# Interface edits in a nanobody against archaeal uL29

The target is the archaeal large ribosomal subunit protein uL29.

Target sequence: MPILRMSQIREMSREDQERRLEEFRTELSKVKTMIKAGGSIENPGRVKALKKTIARVLTVMREEELAS

Starting nanobody, numbered sequentially along the chain: DVQLVESGGGLVQPGGSLRLSCAASGFTSPITAMGWFRQAPGKEREFIGAILAASGITFYAVSVKGRFTISRDNSKNTLYLQMNSLRPEDTAVYYCAATTNPYRGIFDADYWGQGTLVTVSS

Backbone model:
Amino acid sequence: MPILRMSQIREMSREDQERRLEEFRTELSKVKTMIKAGGSIENPGRVKALKKTIARVLTVMREEELAS
Amino acid sequence: DVQLVESGGGLVQPGGSLRLSCAASGFTSPITAMGWFRQAPGKEREFIGAILAASGITFYAVSVKGRFTISRDNSKNTLYLQMNSLRPEDTAVYYCAATTNPYRGIFDADYWGQGTLVTVSS
């Protein structure tokens, strides 16, 4: 199940898109640090979903820039 | 006042199950991570597991993986710990922790509960 769908991201203001992107990037950094430290991560599918969500936000932001 | 209040502790037989709750109240900033720790008598506090608020990614200590499940009800600001297949070595005071700083991990949490005692004994 995705964290955010494309339609949800498109409904957000640019300010909200940027805020959510920073939240997700910060969480991905925490996940990467835990993996490097040898920590136990239970839901690798959620890590993949997080990476996909970041990509979706960036895609929508680029689309909106090209359309303006 | 910011508070984390644990509940649901008690006496349970080996192999049994128990569900702990941690109610968060008084927070003016969004919680970014929550987690569970435990401390047995004479031992250092041990990490049990955590959940990241935005992604829902969970982490578990190896000692509890597959037996314990963390979940969170965002609408109630409540963290849960479902404990299954309990063993005598799970006996401890269980603490809830939280942070509102997006750049801190749960090991550096700003807020801690008072704890709830879990005893696993025949």
């Amino acid at each position: 199940m995705p964290i955010l769908r494309m339609s949800q991201i498109r409904e957000m203001s640019r300010e909200d898109q940027e805020r959510r992107l920073e939240e997700f990037r910060t969480e991905l950094s925490k996940v990467k640090t835990m993996i490097k430290a040898g920590g136990s991560i239970e839901n690798p599918g959620r890590v993949k979903a997080l990476k996909k969500t970041i990509a979706r936000v960036l895609t929508v932001m680029r689309e909106e820039e090209l359309a303006s | 006042d910011v508070q984390l209040v644990e509940s649901g502790g008690g006496l349970v037989q080996p192999g049994g199950s128990l569900r702990l709750s941690c109610a968060a109240s008084g927070f003016t900033s969004p919680i970014t991570a929550m987690g569970w720790f435990r401390q047995a008598p004479g031992k250092e506090r041990e990490f049990i597991g955590a959940i990241l608020a935005a992604s829902g990614i969970t982490f578990y200590a190896v000692s509890v993986k597959g037996r314990f499940t963390i979940s969170r009800d965002n609408s109630k600001n409540t963290l849960y710990l479902q404990m299954n297949s309990l063993r005598p070595e799970d006996t401890a005071v269980y603490y809830c922790a939280a942070t509102t700083n997006p750049y801190r991990g749960i090991f550096d949490a700003d807020y801690w509960g008072q704890g709830t005692l879990v005893t696993v004994s025949s």

All structures are computed models of the complex, and all binding outcomes are predictions drawn from them rather than measurements.

## 1. Mutant A53Y/I57Y

The A53Y/I57Y variant is predicted to bind less strongly than the starting design. In the binder's CDR2, the A53 backbone originally hydrogen-bonds to target E27, and I57 rests against target V31, R46, V47 and L50. The mutant has no reliable pose, so crowding by the larger rings is only a possible explanation.

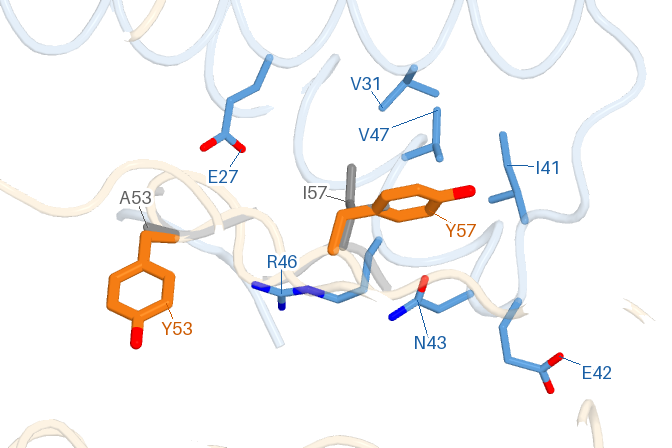
A53Y and I57Y overlaid on the earlier pose near target E27, V31 and V47, with old side chains gray, new ones orange and target residues blue. Here and below, any dashes link polar atoms that lie close in one sampled model; the text counts only contacts that most of the models share.

## 2. Mutant A54I/T58I

With A54I/T58I, predicted binding moves sharply upward, and this mutant becomes the current lead. Binder I54 adds target E23 to the F24 and E27 packing that alanine provides. Binder I58 gives up a side-chain hydrogen bond to target N43, but keeps the backbone bonds to E42 and N43 and now lies against E42. Added nonpolar surface plausibly outweighs the losses, which include two backbone bonds to target E27, though neither edit is tested alone.

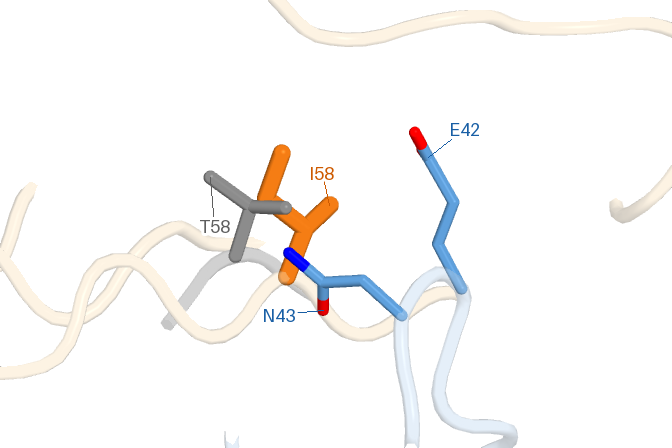
T58I beside target E42 and N43.

## 3. Mutant L52K/Y103D

The L52K/Y103D edits severely compromise predicted affinity. In the current lead, binder L52 contacts target E27 and K30, and binder Y103 hydrogen-bonds to target E22. The mutant docks differently, with K52 forming a salt bridge to target E64 and D103 making little contact. The original site may disfavor the new charges, which would lie near like charges on target K30 and E22.

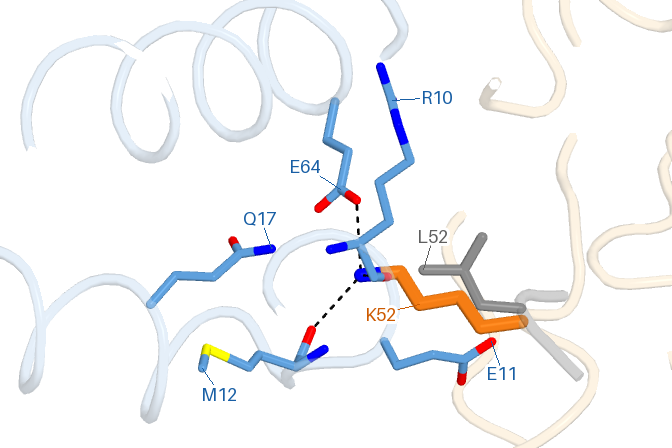
L52K near target R10, E11 and E64, with the old binder overlaid on the new pose.

## 4. Mutant N101D/Y103L

For N101D/Y103L, the predicted call is no real difference, and the current lead stays. In CDR3, N101 only grazes target K30, and D101 has no stable contact. Binder L103 loses the hydrogen bond to target E22 but packs against E22 and E23, suggesting that the bond is dispensable.

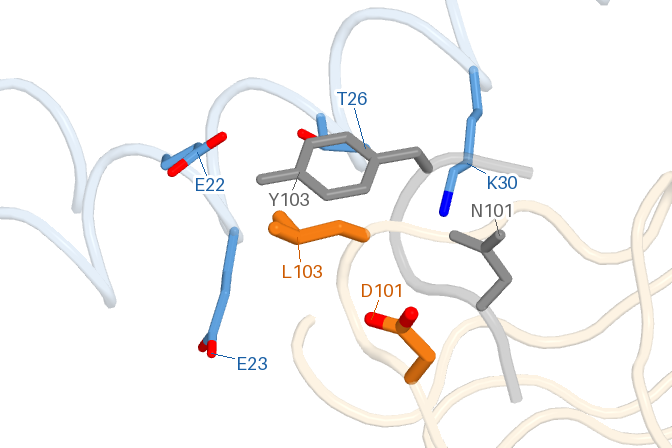
Y103L and N101D with target E22, E23, T26 and K30.

## 5. Mutant G56Y/Y103F

The G56Y/Y103F variant is expected to bind less strongly than the current lead. Binder Y56 keeps glycine's backbone bond to target N43 and adds nothing, while binder F103 loses the hydrogen bond to target E22 but packs against E22 and T26. Because the preceding mutant tolerates losing that bond, the ring at 56 is a plausible but unproven cause.

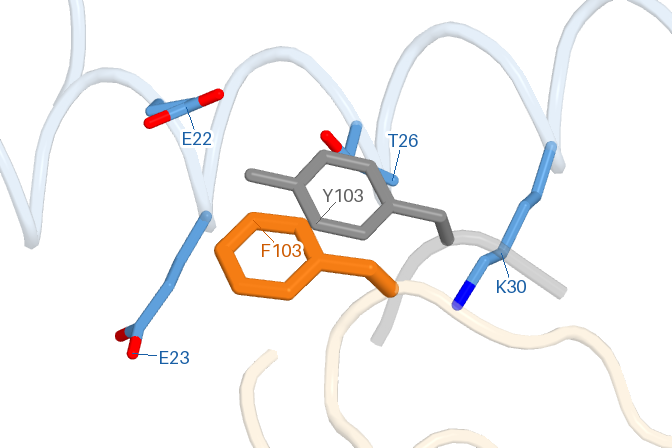
Y103F with target E22, E23, T26 and K30.

## 6. Mutant Y103H/R104W

With Y103H/R104W, predicted binding stays about level, and neither edit is kept. Binder H103 only brushes target E22, T26 and K30, whereas W104 retains arginine's backbone bond to target K30. A main-chain bond can survive a change of side chain, which may explain the tolerance at 104.

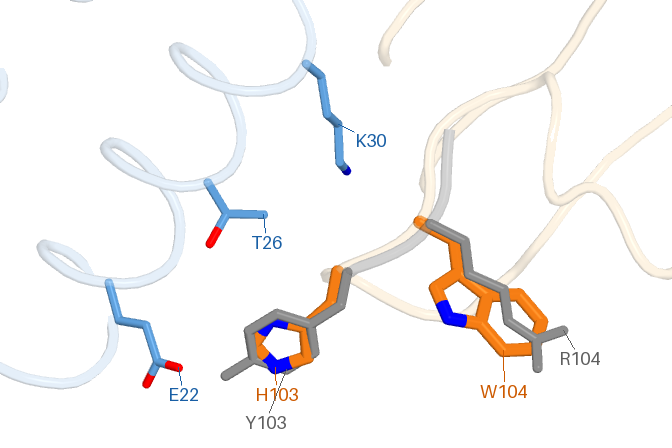
Y103H and R104W near target E22, T26 and K30.

## 7. Mutant G56H/F107V

The G56H/F107V edits leave predicted affinity about the same and are not carried forward. Binder H56 preserves the backbone bond to target N43, so glycine appears not to be essential. Shortening binder F107 to valine removes its contact with target M34 at no evident net cost.

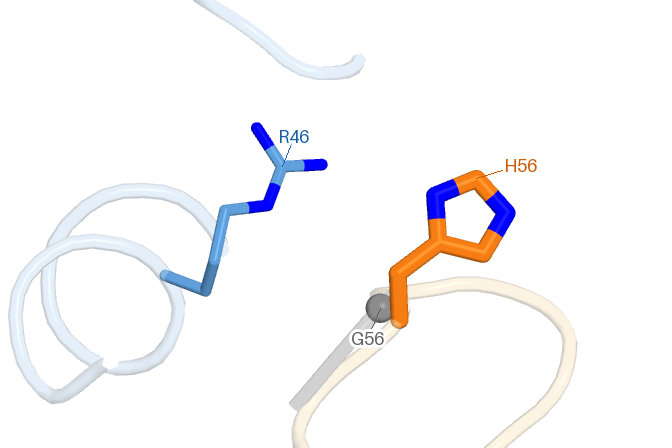
G56H beside target R46.

## 8. Mutant A53M/P102Q

For A53M/P102Q, the predicted call is better, making this the current lead. Binder M53 lightly touches target E27, where A53 has no stable contact in the preceding lead. Binder Q102 keeps proline's backbone bond to target K30. These small differences do not explain the gain.

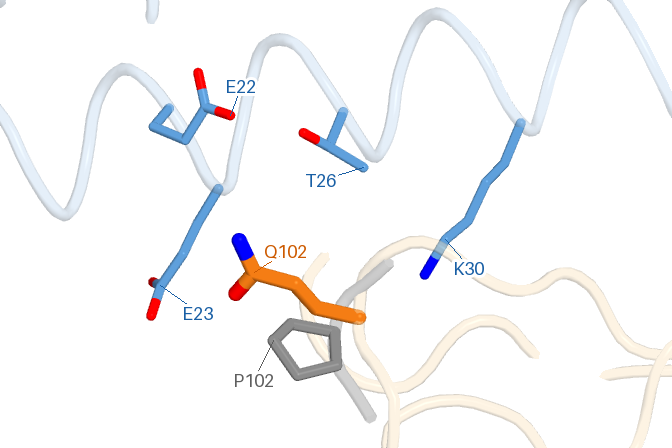
P102Q with target E22, E23, T26 and K30.

## 9. Mutant I54A/Q102R

The I54A/Q102R variant is predicted to bind less strongly than the current lead. Alanine at binder position 54 still meets target F24 and regains a backbone bond to E27, but loses packing against E23 and E27. Binder R102 adds contact with target E22. The smaller side chain at 54 is the likelier liability, although the edits are not separated.

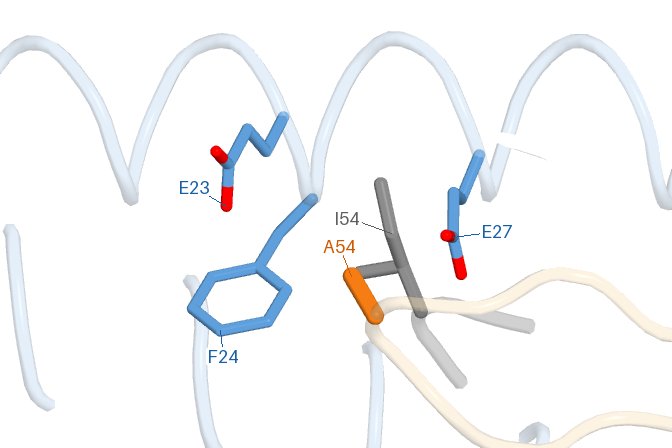
I54A beside target E23, F24 and E27.

## 10. Mutant T32R/F59Y

With T32R/F59Y, predicted binding moves upward, and both edits join the current lead. In CDR1, T32 scarcely reaches target K30, whereas the longer, positive R32 forms a salt bridge with target E23. Binder Y59 keeps target M34 but loses V31 and I41, while binder I57 picks up target I41 and L50. Charge pairing with this acidic stretch of helix is a reasonable explanation, though Y59 may also contribute.

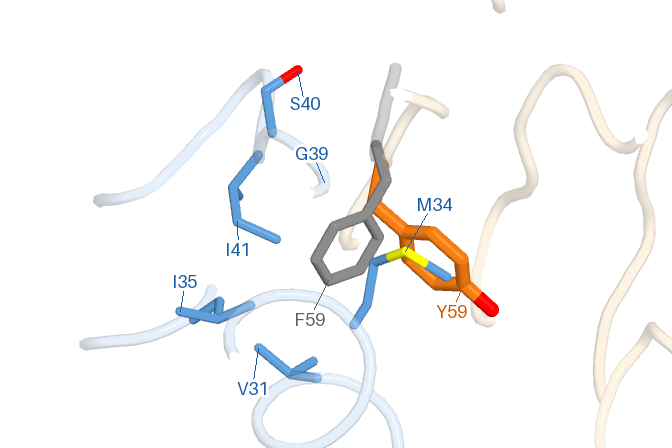
F59Y near target V31, M34 and I41.

## 11. Mutant S55D/Q102H

The S55D/Q102H edits greatly reduce predicted affinity, and no dependable pose emerges. In the current lead, binder S55 hydrogen-bonds to target E27 and R46 and touches L50, while binder Q102 contacts target E23 and K30. Aspartate at 55 would put a negative charge beside target E27, a plausible source of repulsion.

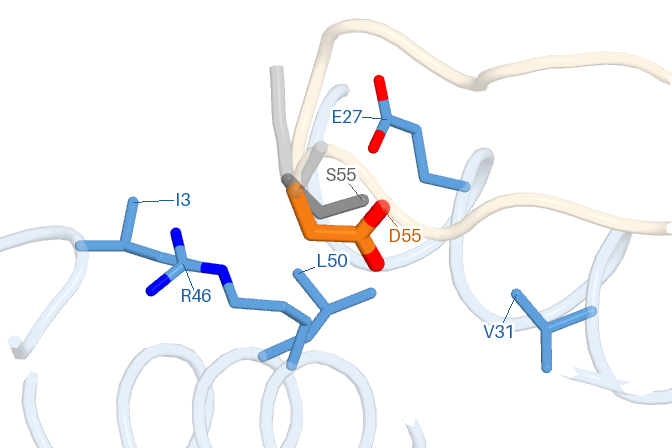
S55D overlaid on the earlier pose near target E27, R46 and L50.

## 12. Mutant I54R/S55R

For I54R/S55R, the predicted call is far worse. Binder I54 and S55 normally fit against target E23, F24, E27 and L50, but the mutant cannot be placed with confidence. Despite the nearby glutamates, two long, charged side chains may be too much for this partly hydrophobic surface.

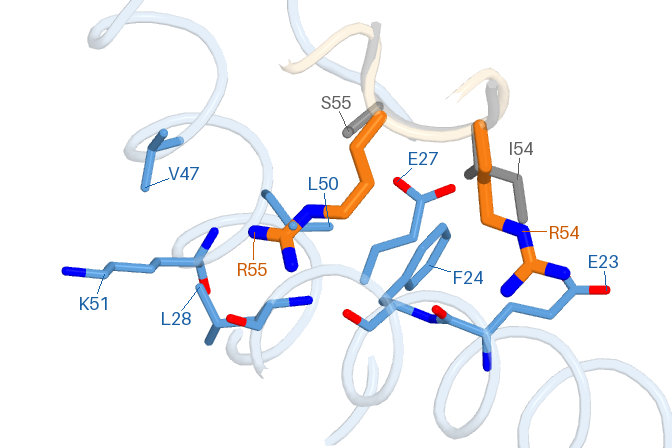
I54R and S55R overlaid on the earlier pose near target F24, E27 and L50.

## 13. Mutant I54A/Y59F

The I54A/Y59F variant is expected to bind less strongly than the current lead. Binder A54 loses packing against target E27, while binder F59 recovers target V31 and I41. Those recovered contacts are not enough, and a second decline involving I54A supports a preference for isoleucine without isolating it.

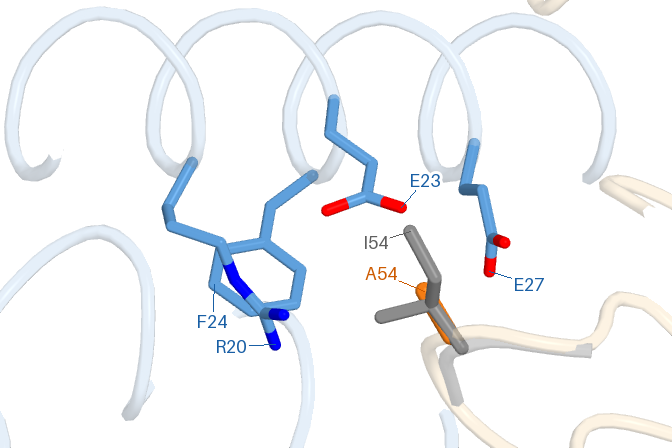
I54A with target R20, E23, F24 and E27.

## 14. Mutant I57H/I58Q

With I57H/I58Q, predicted binding falls steeply. In the current lead, binder I57 nestles among target V31, I41, R46, V47 and L50, and binder I58 lies along target E42 and N43. The mutant adopts another pose, with H57 against target R19 and Q58 lacking a stable partner. More polar side chains probably suit the original, largely hydrophobic patch poorly.

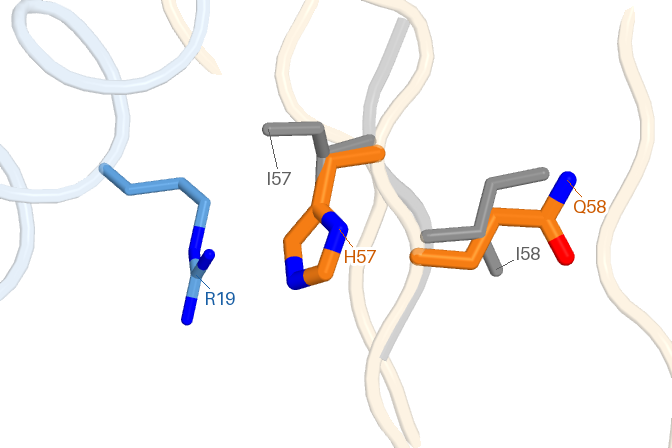
I57H and I58Q with target R19, the old binder overlaid on the new pose.

## 15. Mutant I54L/I58L

The I54L/I58L edits compromise predicted affinity. Binder L54 keeps isoleucine's contacts with target E23, F24 and E27, and binder L58 keeps those with target E42 and N43. The contacts do not account for the decline, though isoleucine's branching close to the backbone may fit better at one or both sites.

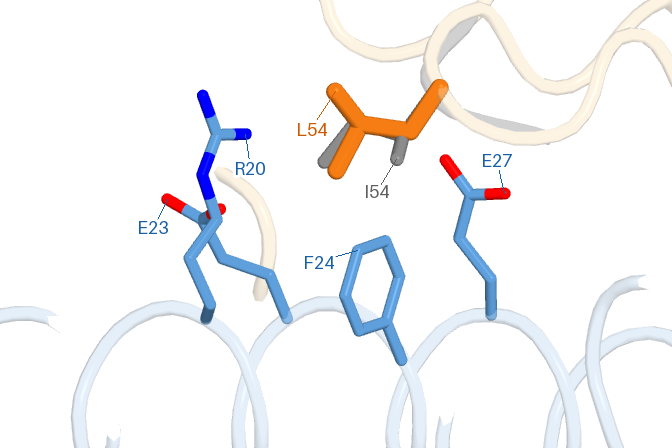
I54L with target R20, E23, F24 and E27.

## 16. Mutant S55A/I57V

For S55A/I57V, the predicted call is little difference, so the current lead stands. Binder A55 loses the hydroxyl bond to target E27 but retains the backbone bonds to E27 and R46. Binder V57 keeps all of isoleucine's partners except target L50. Small size at 55 and aliphatic character at 57 appear to matter more than exact identity.

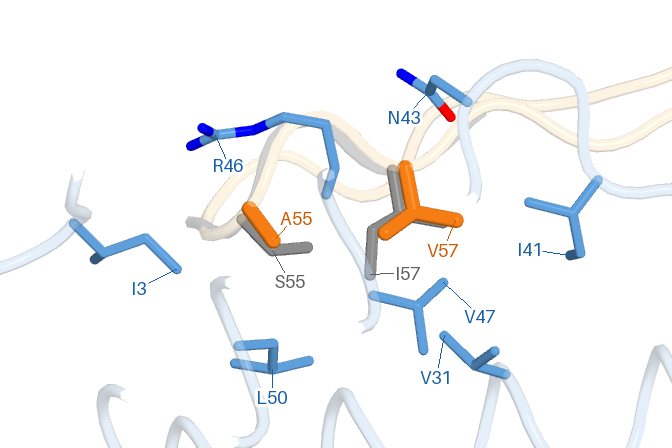
S55A and I57V near target V31, I41, R46, V47 and L50.

## 17. Mutant L52V/G56K

The L52V/G56K variant is predicted to bind far less strongly. The shorter binder V52 keeps target E27 but no longer reaches K30, and binder I54 loses its hold on target E23 and E27. Binder K56 retains the backbone bond to target N43 but brings positive charge near target R46. Lost packing, repulsion or both may be responsible.

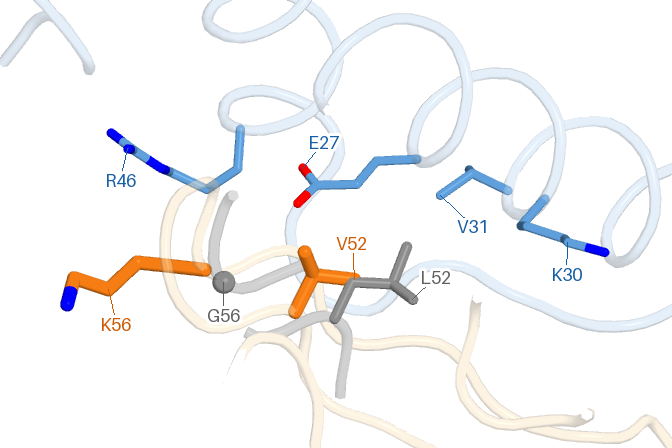
L52V and G56K with target E27, K30, V31 and R46.

## 18. Mutant L52H/Q102K

With L52H/Q102K, predicted binding moves sharply downward. Binder H52 loses leucine's contact with target K30, while binder K102 loses glutamine's backbone bond to that residue and only skims target R19 and E23. Binder I54 again parts from target E23 and E27, suggesting that L52 helps seat CDR2 against the helix.

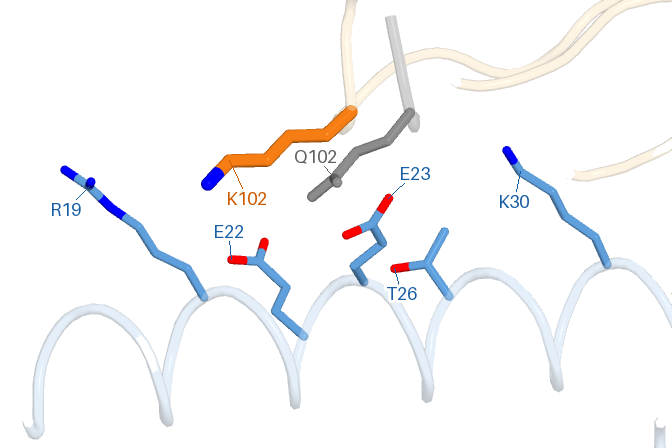
Q102K near target R19, E23 and K30.

## The best design and what the target favors

The best design is mutant 10, which carries T32R, A53M, A54I, T58I, F59Y and P102Q. It is predicted to bind far better than the starting nanobody, and its interface is modelled with confidence.

Final sequence: DVQLVESGGGLVQPGGSLRLSCAASGFTSPIRAMGWFRQAPGKEREFIGAILMISGIIYYAVSVKGRFTISRDNSKNTLYLQMNSLRPEDTAVYYCAATTNQYRGIFDADYWGQGTLVTVSS

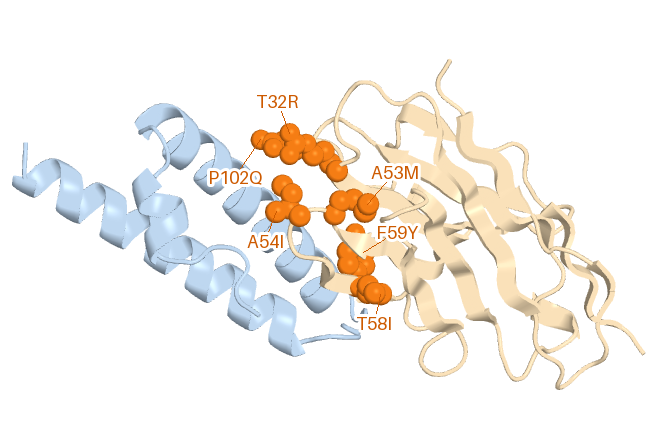
The final complex, with the target pale blue, the binder pale orange and side chains that differ from the start as orange spheres.

The predictions favor an interface carried by the binder's CDR2: leucine at 52 across target E27 and K30, isoleucine at 54 against target E23, F24 and E27, serine or alanine at 55, and isoleucine or valine at 57 in the patch around target V31 and V47. Binder I58 and framework Y60 pair through their backbones with target E42 and S40 in the adjoining loop.

Around this core, binder R32 offers a salt bridge to target E23 and is favored together with Y59, while M53 and Q102 are likewise supported only as a pair. Binder positions 101, 103, 104 and 107 accept some substitutions with little predicted change.

The paired edits argue against charged or bulky residues at binder position 55, polar or aromatic rings at 57, and replacing L52, I54 or I58, even with close relatives. Tyrosine or lysine at 56 and aspartate at 103 are also suspect. Overall, the predictions favor closely fitting aliphatic side chains at the center of the site, with complementary charge at its edge.